Biochemist: What is the target, and where does the binder sit?

Structural biologist: It is a clan AA aspartic protease from an unclassified Bacteroidota organism, possibly a single domain. The site spans strands, loops and a helical flank, and the 72-residue minibinder meets it mainly with its third helix. All structures and binding effects here are computed, not measured.

Biochemist: These are the sequences.

Target: MKLKSYKIPLEIIEMDGDGYHLLVKCKINKLKNCNLVIDTGASKTVFDKSAIFDFVEIIENDQELHSAGINADFMESYFCNIKNLTIVDFKINNFQSVLIDLTNINELYLKTINKKLTGLIGGDFLMEYNAVIDYKKKILKLSY

Starting binder: QITREEFLAAARKAFEDAGGSKNPEEVKKFLEMFESVAKKSGDPDNPDELSPEVLSALRFMLRLALVLFRRQ

A model of the two together, with the target as the first chain:
């Protein structure tokens, strides 16, 4: 079977004292011009509650959480469904994620590289979509 | 697999290793930045553990906080 691949522009920003940060632009439902950082050191993807709470469906039904493999009995965080996650030309319907209040992280990120951060992409996403990070061409290749 | 207290201890050590103050009040101010994110999972078998999602955010936040500290 052939996978369809997408080449997504990476913005590579040197942060003095912390190496290179890899950003992609995305749209989350109606919310445009969001930045996601690629963090290969993170096992899980998270989205900023403060940035997207009003734009996504919040999942509170225990049966829906259980169907998604989430044990609601342990959760102090919100779980959401993003109907349309668009990363340039790469589109995911019904992307489920955990919301964490990243206000403090956003304040630090704004001070260091003058960017507003909406989420962190971790290894779960990168493995799911067969990611290739090409520093030379400054692209993130995703396929599925 | 890491508790809230284990994360805070590691963050304290990272702060000190980066040339930060060992003064308890300065250390406390540094660690307070993480409190709103460092929420326990509530797992009855491991009640003090941080979820992988929370830990992902905290590790990223710690890296940024140390950058800002070095720029002082």
């Amino acid at each position: 079977m052939k996978l369809k691949s997408y080449k997504i522009p990476l913005e590579i920003i040197e942060m003095d004292g912390d190496g290179y940060h890899l950003l992609v632009k995305c749209k989350i439902n109606k919310l445009k011009n969001c930045n996601l950082v690629i963090d290969t050191g993170a096992s899980k993807t998270v989205f900023d509650k403060s940035a997207i709470f009003d734009f996504v469906e919040i999942i509170e039904n225990d049966q829906e959480l259980h169907s998604a493999g989430i044990n609601a009995d342990f959760m102090e965080s919100y779980f959401c469904n993003i109907k349309n996650l668009t990363i340039v030309d790469f589109k995911i319907n019904n992307f489920q994620s955990v919301l964490i209040d990243l206000t403090n992280i956003n304040e630090l990120y704004l001070k260091t590289i003058n960017k507003k951060l909406t989420g962190l992409i971790g290894g779960d996403f990168l493995m799911e979509y067969n990611a290739v990070i090409d520093y030379k061409k400054k692209i993130l290749k995703l396929s599925y | 697999q890491i508790t809230r207290e284990e994360f805070l201890a590691a963050a304290r050590k990272a702060f000190e290793d980066a040339g930060g103050s060992k003064n308890p009040e300065e250390v406390k101010k540094f660690l307070e930045m993480f409190e709103s994110v460092a929420k326990k999972s509530g797992d009855p078998d491991n009640p003090d553990e941080l979820s992988p999602e929370v830990l992902s955010a905290l590790r990223f936040m710690l890296r940024l906080a140390l950058v800002l500290f070095r720029r002082q």

The starting binder is our first baseline, the best design so far, and each variant mutates the current baseline. Is p.Leu64Phe/p.Val67Ile/p.Leu68Met a downgrade?

Structural biologist: No, it is predicted to be a lateral move. In helix 3, Phe64 trades target Met15 for His21 and Ile105, while Ile67 and Met68 touch less than their predecessors. These hydrophobic swaps seem merely to redistribute contact.

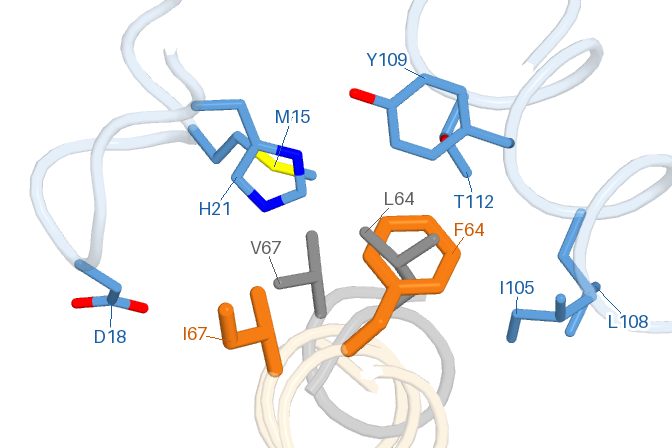
p.Leu64Phe/p.Val67Ile near target Met15, His21 and Tyr109, with old side chains gray, new ones orange and target residues blue. These views use one predicted model apiece and draw its polar contacts as dashes; the description keeps to bonds found in a majority of the models.

Biochemist: How would p.Glu53Asp change the interaction?

Structural biologist: It likely wouldn't, by prediction. The shorter acid in helix 3 keeps target Lys44 and Val98 and exchanges Val46 for Ile100.

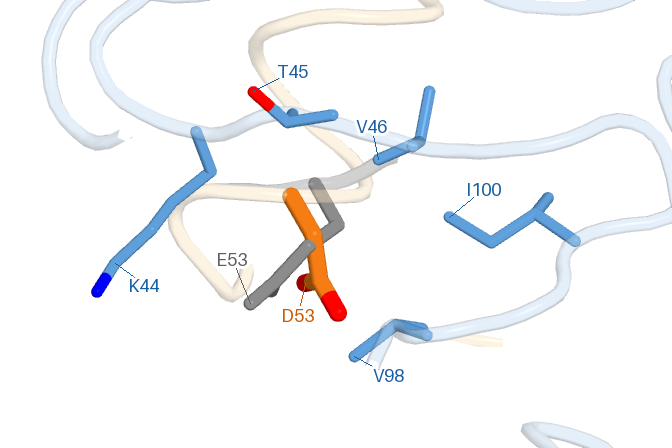
p.Glu53Asp beside target Lys44, Val46, Val98 and Ile100.

Biochemist: Will p.Asp43Leu/p.Glu53Ala let the binder engage more strongly?

Structural biologist: No, about as strongly in the model. Leu43, in a binder loop, only grazes target Phe74. Ala53 keeps Val98 but loses Lys44 and Val46, so an acid looks optional there.

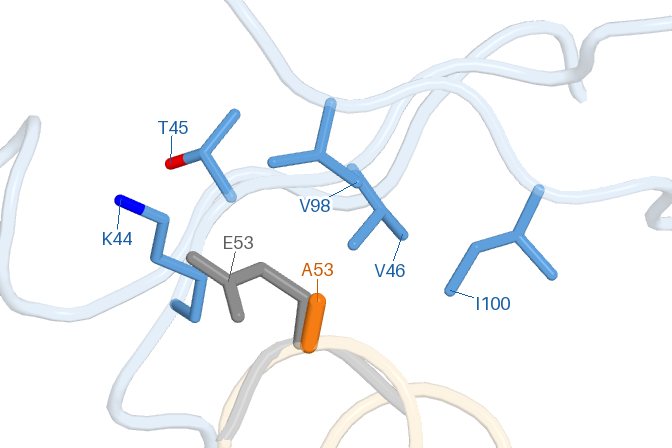
p.Glu53Ala with target Lys44, Val46 and Val98.

Biochemist: True or false: p.Pro44Met favors binding.

Structural biologist: False; it is predicted to disfavor binding. Neither residue steadily touches the target from this loop position, yet the pose shifts. Proline's rigidity may hold the loop in shape, but the contacts don't settle it.

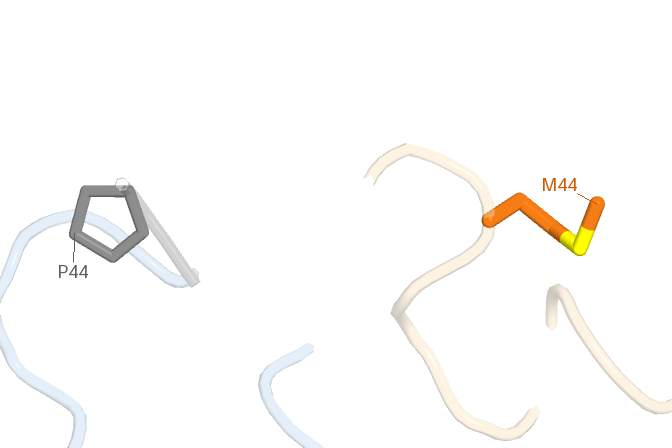
p.Pro44Met, with the old binder laid onto the new pose and no target residue close enough to draw.

Biochemist: Would p.Pro44Ile/p.Met61Leu/p.Ala65Gly strengthen the grip?

Structural biologist: No, the modelled grip weakens. Met61 in helix 3 touches target Asn104, Ile105 and Leu108, whereas Leu61 keeps only Ile105. Gly65 loses a faint Leu108 contact and may loosen the helix. Ile44 makes no steady contact, and losing the proline could again contribute.

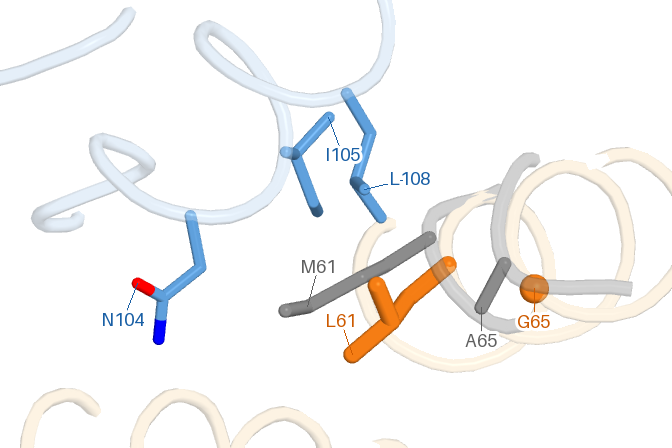
p.Met61Leu/p.Ala65Gly facing target Asn104, Ile105 and Leu108.

Biochemist: Assess whether p.Arg63Ala damages binding.

Structural biologist: It doesn't; predicted binding is stable. Helix 3 loses its salt bridges to target Asp18 and Asp39. Perhaps they barely repay the cost of stripping water from the charges, or new contacts compensate, such as binder Met33 with target Leu108.

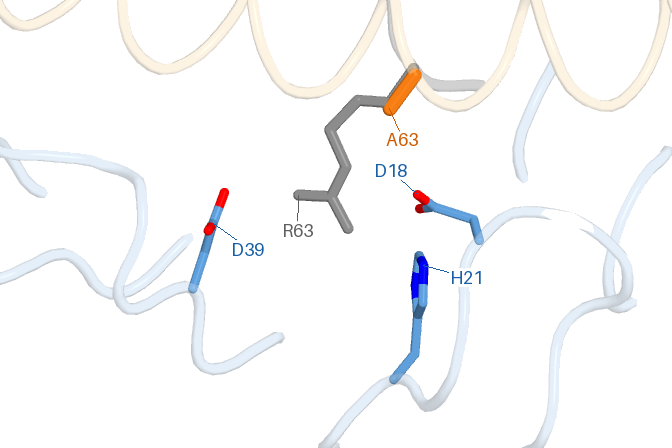
p.Arg63Ala near target Asp18, His21 and Asp39.

Biochemist: Should p.Phe60Asn/p.Arg63Ser/p.Arg71Phe be considered a downgrade?

Structural biologist: Yes, a predicted downgrade, with a different pose. Binder Phe60 normally sits among target His21, Val37, Ile105, Tyr109, Leu117 and Leu120. Now Asn60 and Ser63 meet target Lys44, while Phe71, replacing a peripheral arginine, finds Ile105 and Leu120. A polar residue probably cannot anchor helix 3 in that largely hydrophobic pocket, though no mutation is isolated.

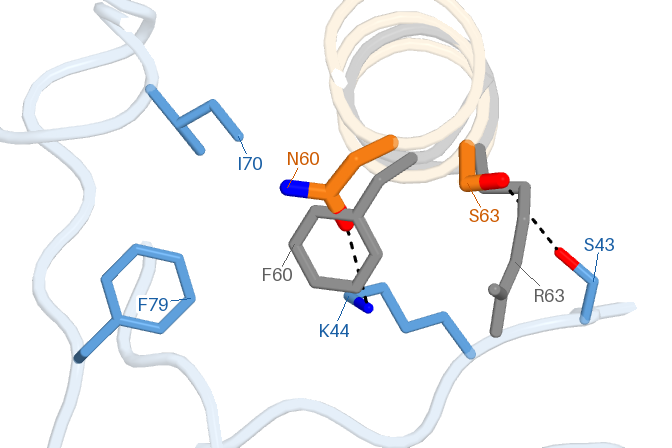
p.Phe60Asn/p.Arg63Ser near target Ser43 and Lys44, with the old binder laid onto the new pose.

Biochemist: What would p.Val54Leu do to the interaction?

Structural biologist: Little, the prediction says. Both side chains rest against target Ile100, and the extra carbon finds no new partner.

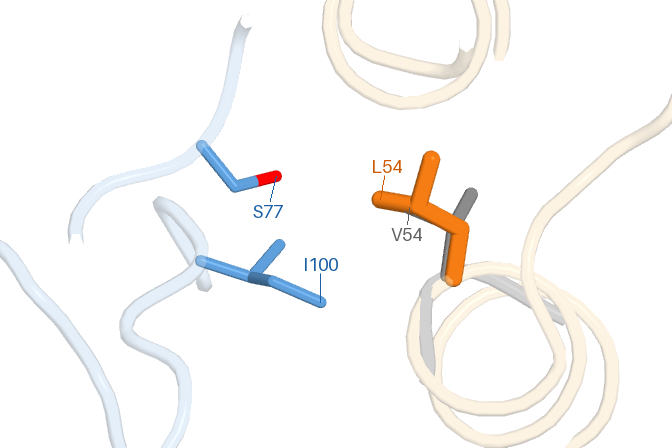
p.Val54Leu beside target Ser77 and Ile100.

Biochemist: Will p.Pro52Gly/p.Phe60Trp/p.Ala65Leu make the binder engage more strongly?

Structural biologist: No, less strongly, as computed. Trp60 keeps target Val37, Ile105 and Leu120 but loses His21, Tyr109 and Leu117, suggesting the larger ring fits poorly. Gly52 nearly loses target Lys44, while Leu65 settles against Leu108. The blame may be shared.

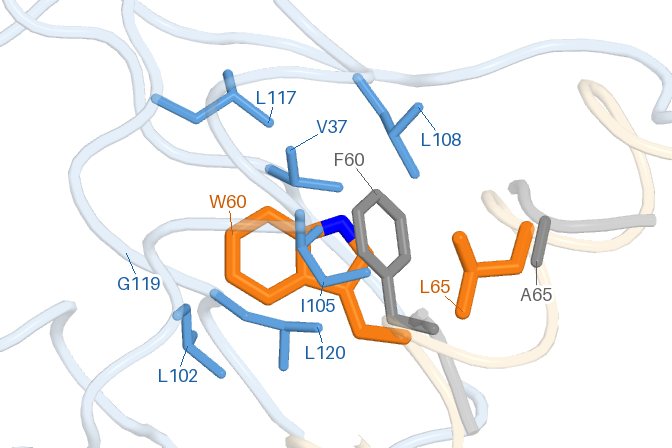
p.Phe60Trp/p.Ala65Leu with target Val37, Ile105, Leu108 and Leu120.

Biochemist: True or false: p.Gly42Arg/p.Val67Phe/p.Leu68Asp favors binding.

Structural biologist: True in the predictions, and this becomes the baseline. Where the loop glycine had no steady contact, Arg42 forms a salt bridge with target Asp62, hydrogen-bonds to the Ser77 backbone and touches Phe79. Phe67 adds target Asp16 and Thr112 to valine's contacts. Asp68 keeps leucine's neighbors and pairs with target Lys111. Any of these could contribute.

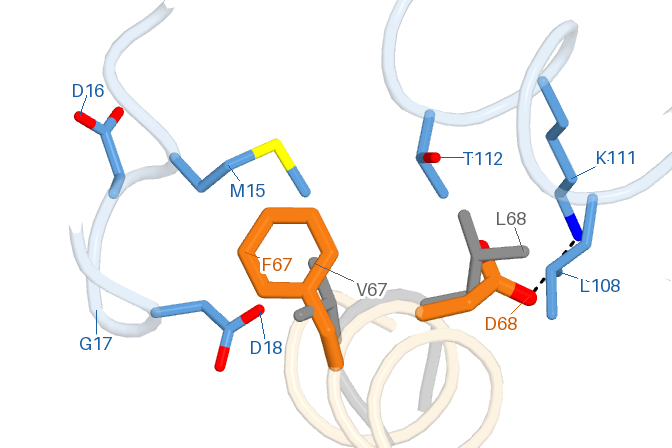
p.Val67Phe/p.Leu68Asp near target Met15, Asp16, Lys111 and Thr112.

Biochemist: Would p.Met61Phe tighten the grip of that new baseline?

Structural biologist: No, predicted binding stays roughly where it is. The ring keeps target Asn104 and Ile105 and adds Leu108, so either hydrophobic side chain seems to serve.

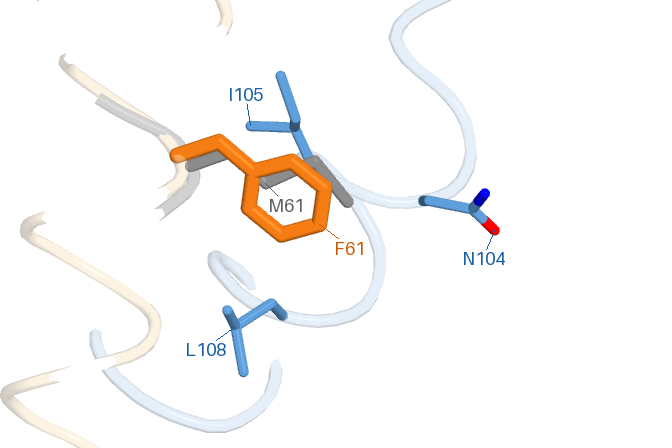
p.Met61Phe against target Asn104, Ile105 and Leu108.

Biochemist: Assess whether p.Lys39Pro harms binding.

Structural biologist: It doesn't; computed binding holds. In helix 2, Lys39 hydrogen-bonds to the target Asp73 backbone and touches Met75 and Glu76. Proline gives all that up, so those contacts appear dispensable.

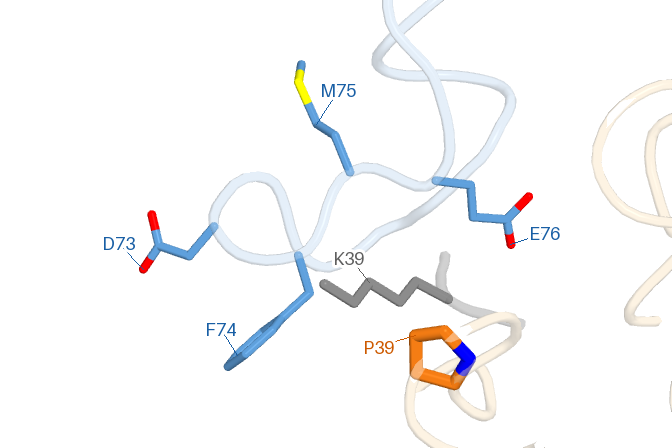
p.Lys39Pro near target Asp73, Met75 and Glu76.

Biochemist: Is p.Glu53Leu/p.Asp68Glu a step down from the baseline?

Structural biologist: Yes, a predicted step down. Leu53 adds target Phe74 and Ile100, and Glu68 preserves the Lys111 salt bridge. Hydrogen bonds from binder Ser36 and Arg42 disappear, but the contacts offer no clear explanation.

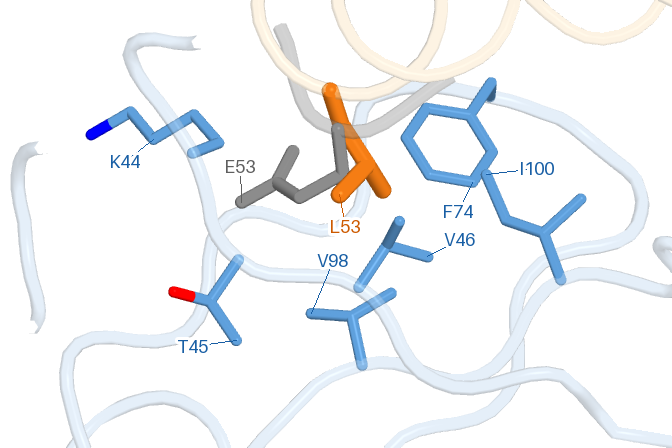
p.Glu53Leu among target Lys44, Val46, Phe74, Val98 and Ile100.

Biochemist: How would p.Asp68Ile affect the interaction?

Structural biologist: The model suggests it wouldn't. Isoleucine loses the salt bridge to target Lys111 but still meets Leu108 and Thr112, so the charge looks unnecessary.

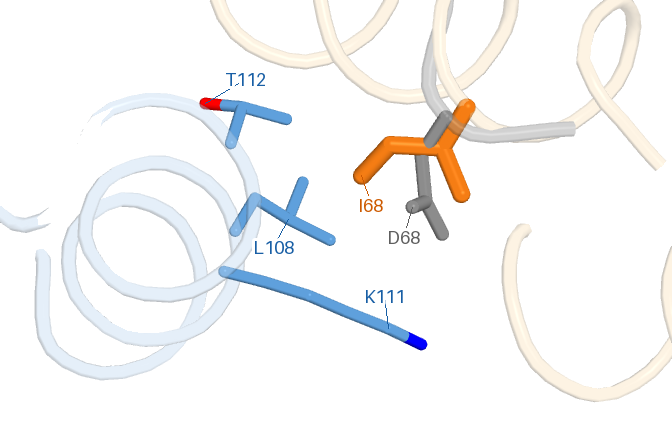
p.Asp68Ile with target Leu108, Lys111 and Thr112.

Biochemist: Will p.Ser41Asn/p.Ala57Val let the binder engage more strongly?

Structural biologist: Yes, more strongly by prediction, and both mutations join the baseline. Ala57 in helix 3 only skims the target, whereas Val57 nestles against Val46, Ile100 and Leu102. Asn41, like the serine at that end of helix 2, makes only light contact. Filling a hydrophobic gap is the likelier cause, though the mutations come together.

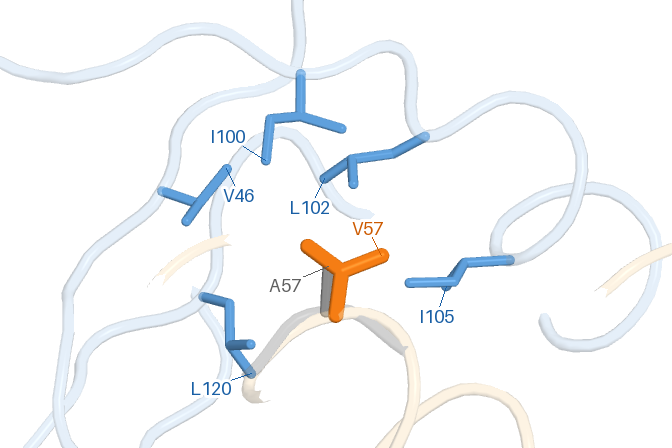
p.Ala57Val among target Val46, Ile100 and Leu102.

Biochemist: True or false: p.Arg59Lys/p.Phe60Met/p.Leu64Ala favors binding.

Structural biologist: False; predicted binding is far worse. Lys59 keeps the hydrogen bond to the target Gly41 backbone but lies less closely against it. Met60 loses target His21, and Ala64 still meets Leu108 and Tyr109. Most partners survive, but smaller side chains probably leave this hydrophobic surface underfilled.

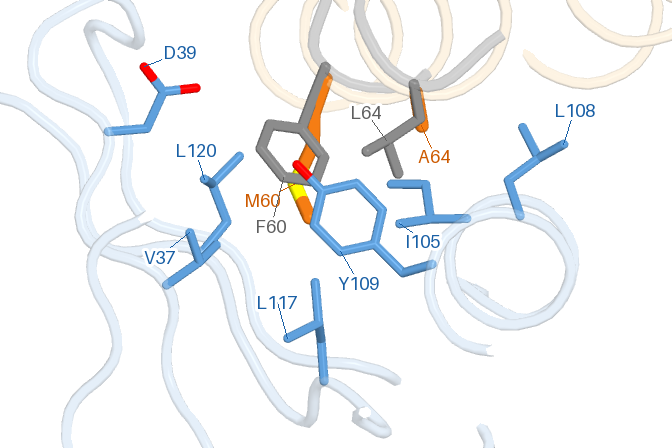
p.Phe60Met/p.Leu64Ala with target Val37, Ile105, Leu108 and Tyr109.

Biochemist: Would p.Asn41Tyr/p.Asp68Leu strengthen the grip?

Structural biologist: No, it is expected to weaken it. Tyr41 presses against target Glu76, Ser77 and Ile100 and hydrogen-bonds to the Asp101 backbone. Leu68 trades the Lys111 salt bridge for wider nonpolar contact. Binder Phe30, Pro44 and Ser56 each lose a contact. Since isoleucine is tolerated at 68, I suspect the bulky tyrosine, without proof.

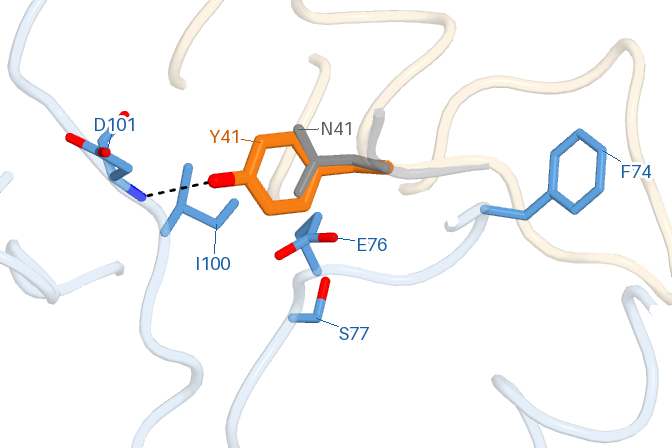
p.Asn41Tyr near target Glu76, Ser77, Ile100 and Asp101.

Biochemist: Assess whether p.Phe67Ala damages binding.

Structural biologist: It doesn't; predicted binding improves, and the alanine is kept. The ring touches target Met15, Asp16, Asp18 and Thr112, while alanine meets only Gly17. Binder Leu64 regains target Met15, and binder Arg71 hydrogen-bonds to the Asp16 backbone. Removing bulk beside this acidic loop may let the neighbors settle closer.

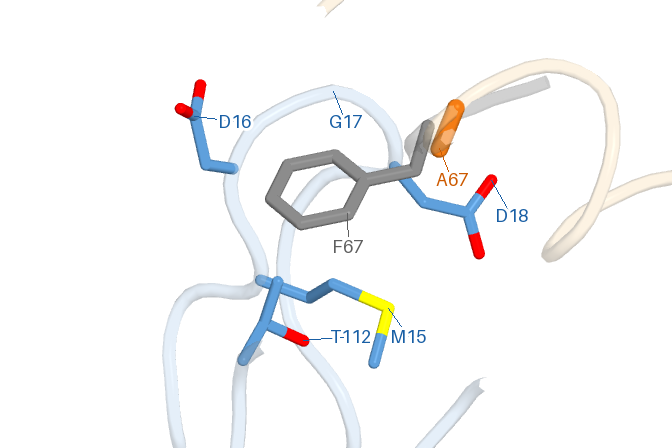
p.Phe67Ala beside target Met15, Asp16, Gly17 and Asp18.

Biochemist: Which design is best overall?

Structural biologist: That one, p.Ser41Asn/p.Gly42Arg/p.Ala57Val/p.Val67Ala/p.Leu68Asp relative to the start. It is predicted to bind far better, with a confidently modelled interface.

Final binder: QITREEFLAAARKAFEDAGGSKNPEEVKKFLEMFESVAKKNRDPDNPDELSPEVLSVLRFMLRLALADFRRQ

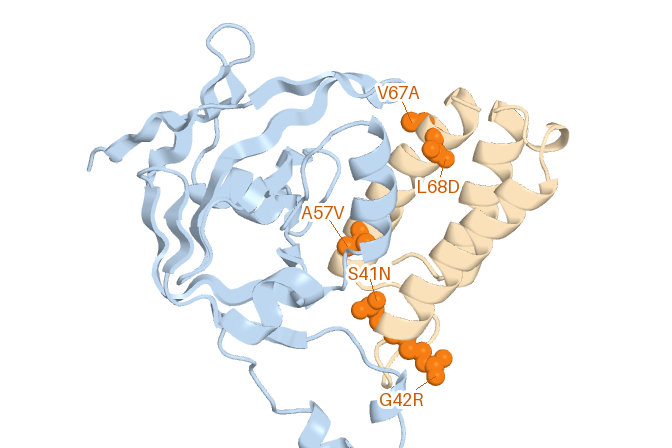
The final complex, with the target pale blue, the binder pale orange and side chains that differ from the start as orange spheres.

Biochemist: What does this target want from a binder?

Structural biologist: The predictions favor a snug hydrophobic face on helix 3. Binder Phe60 fills the pocket around target Val37, Ile105, Tyr109 and Leu120, flanked by Leu64, methionine or phenylalanine at 61, and Val57 against target Val46, Ile100 and Leu102. Every variant replacing Phe60 fares worse, though each carries other mutations.

Around that core, they favor a small residue at binder position 67 and proline at 44. Asn41 and Arg42 belong to improved variants, without individual credit. The salt bridges from binder positions 63 and 68 each look dispensable.

They argue against shrinking the core, a polar or oversized residue at 60, and probably bulk at 41. Extra contacts alone do not reliably improve predicted binding.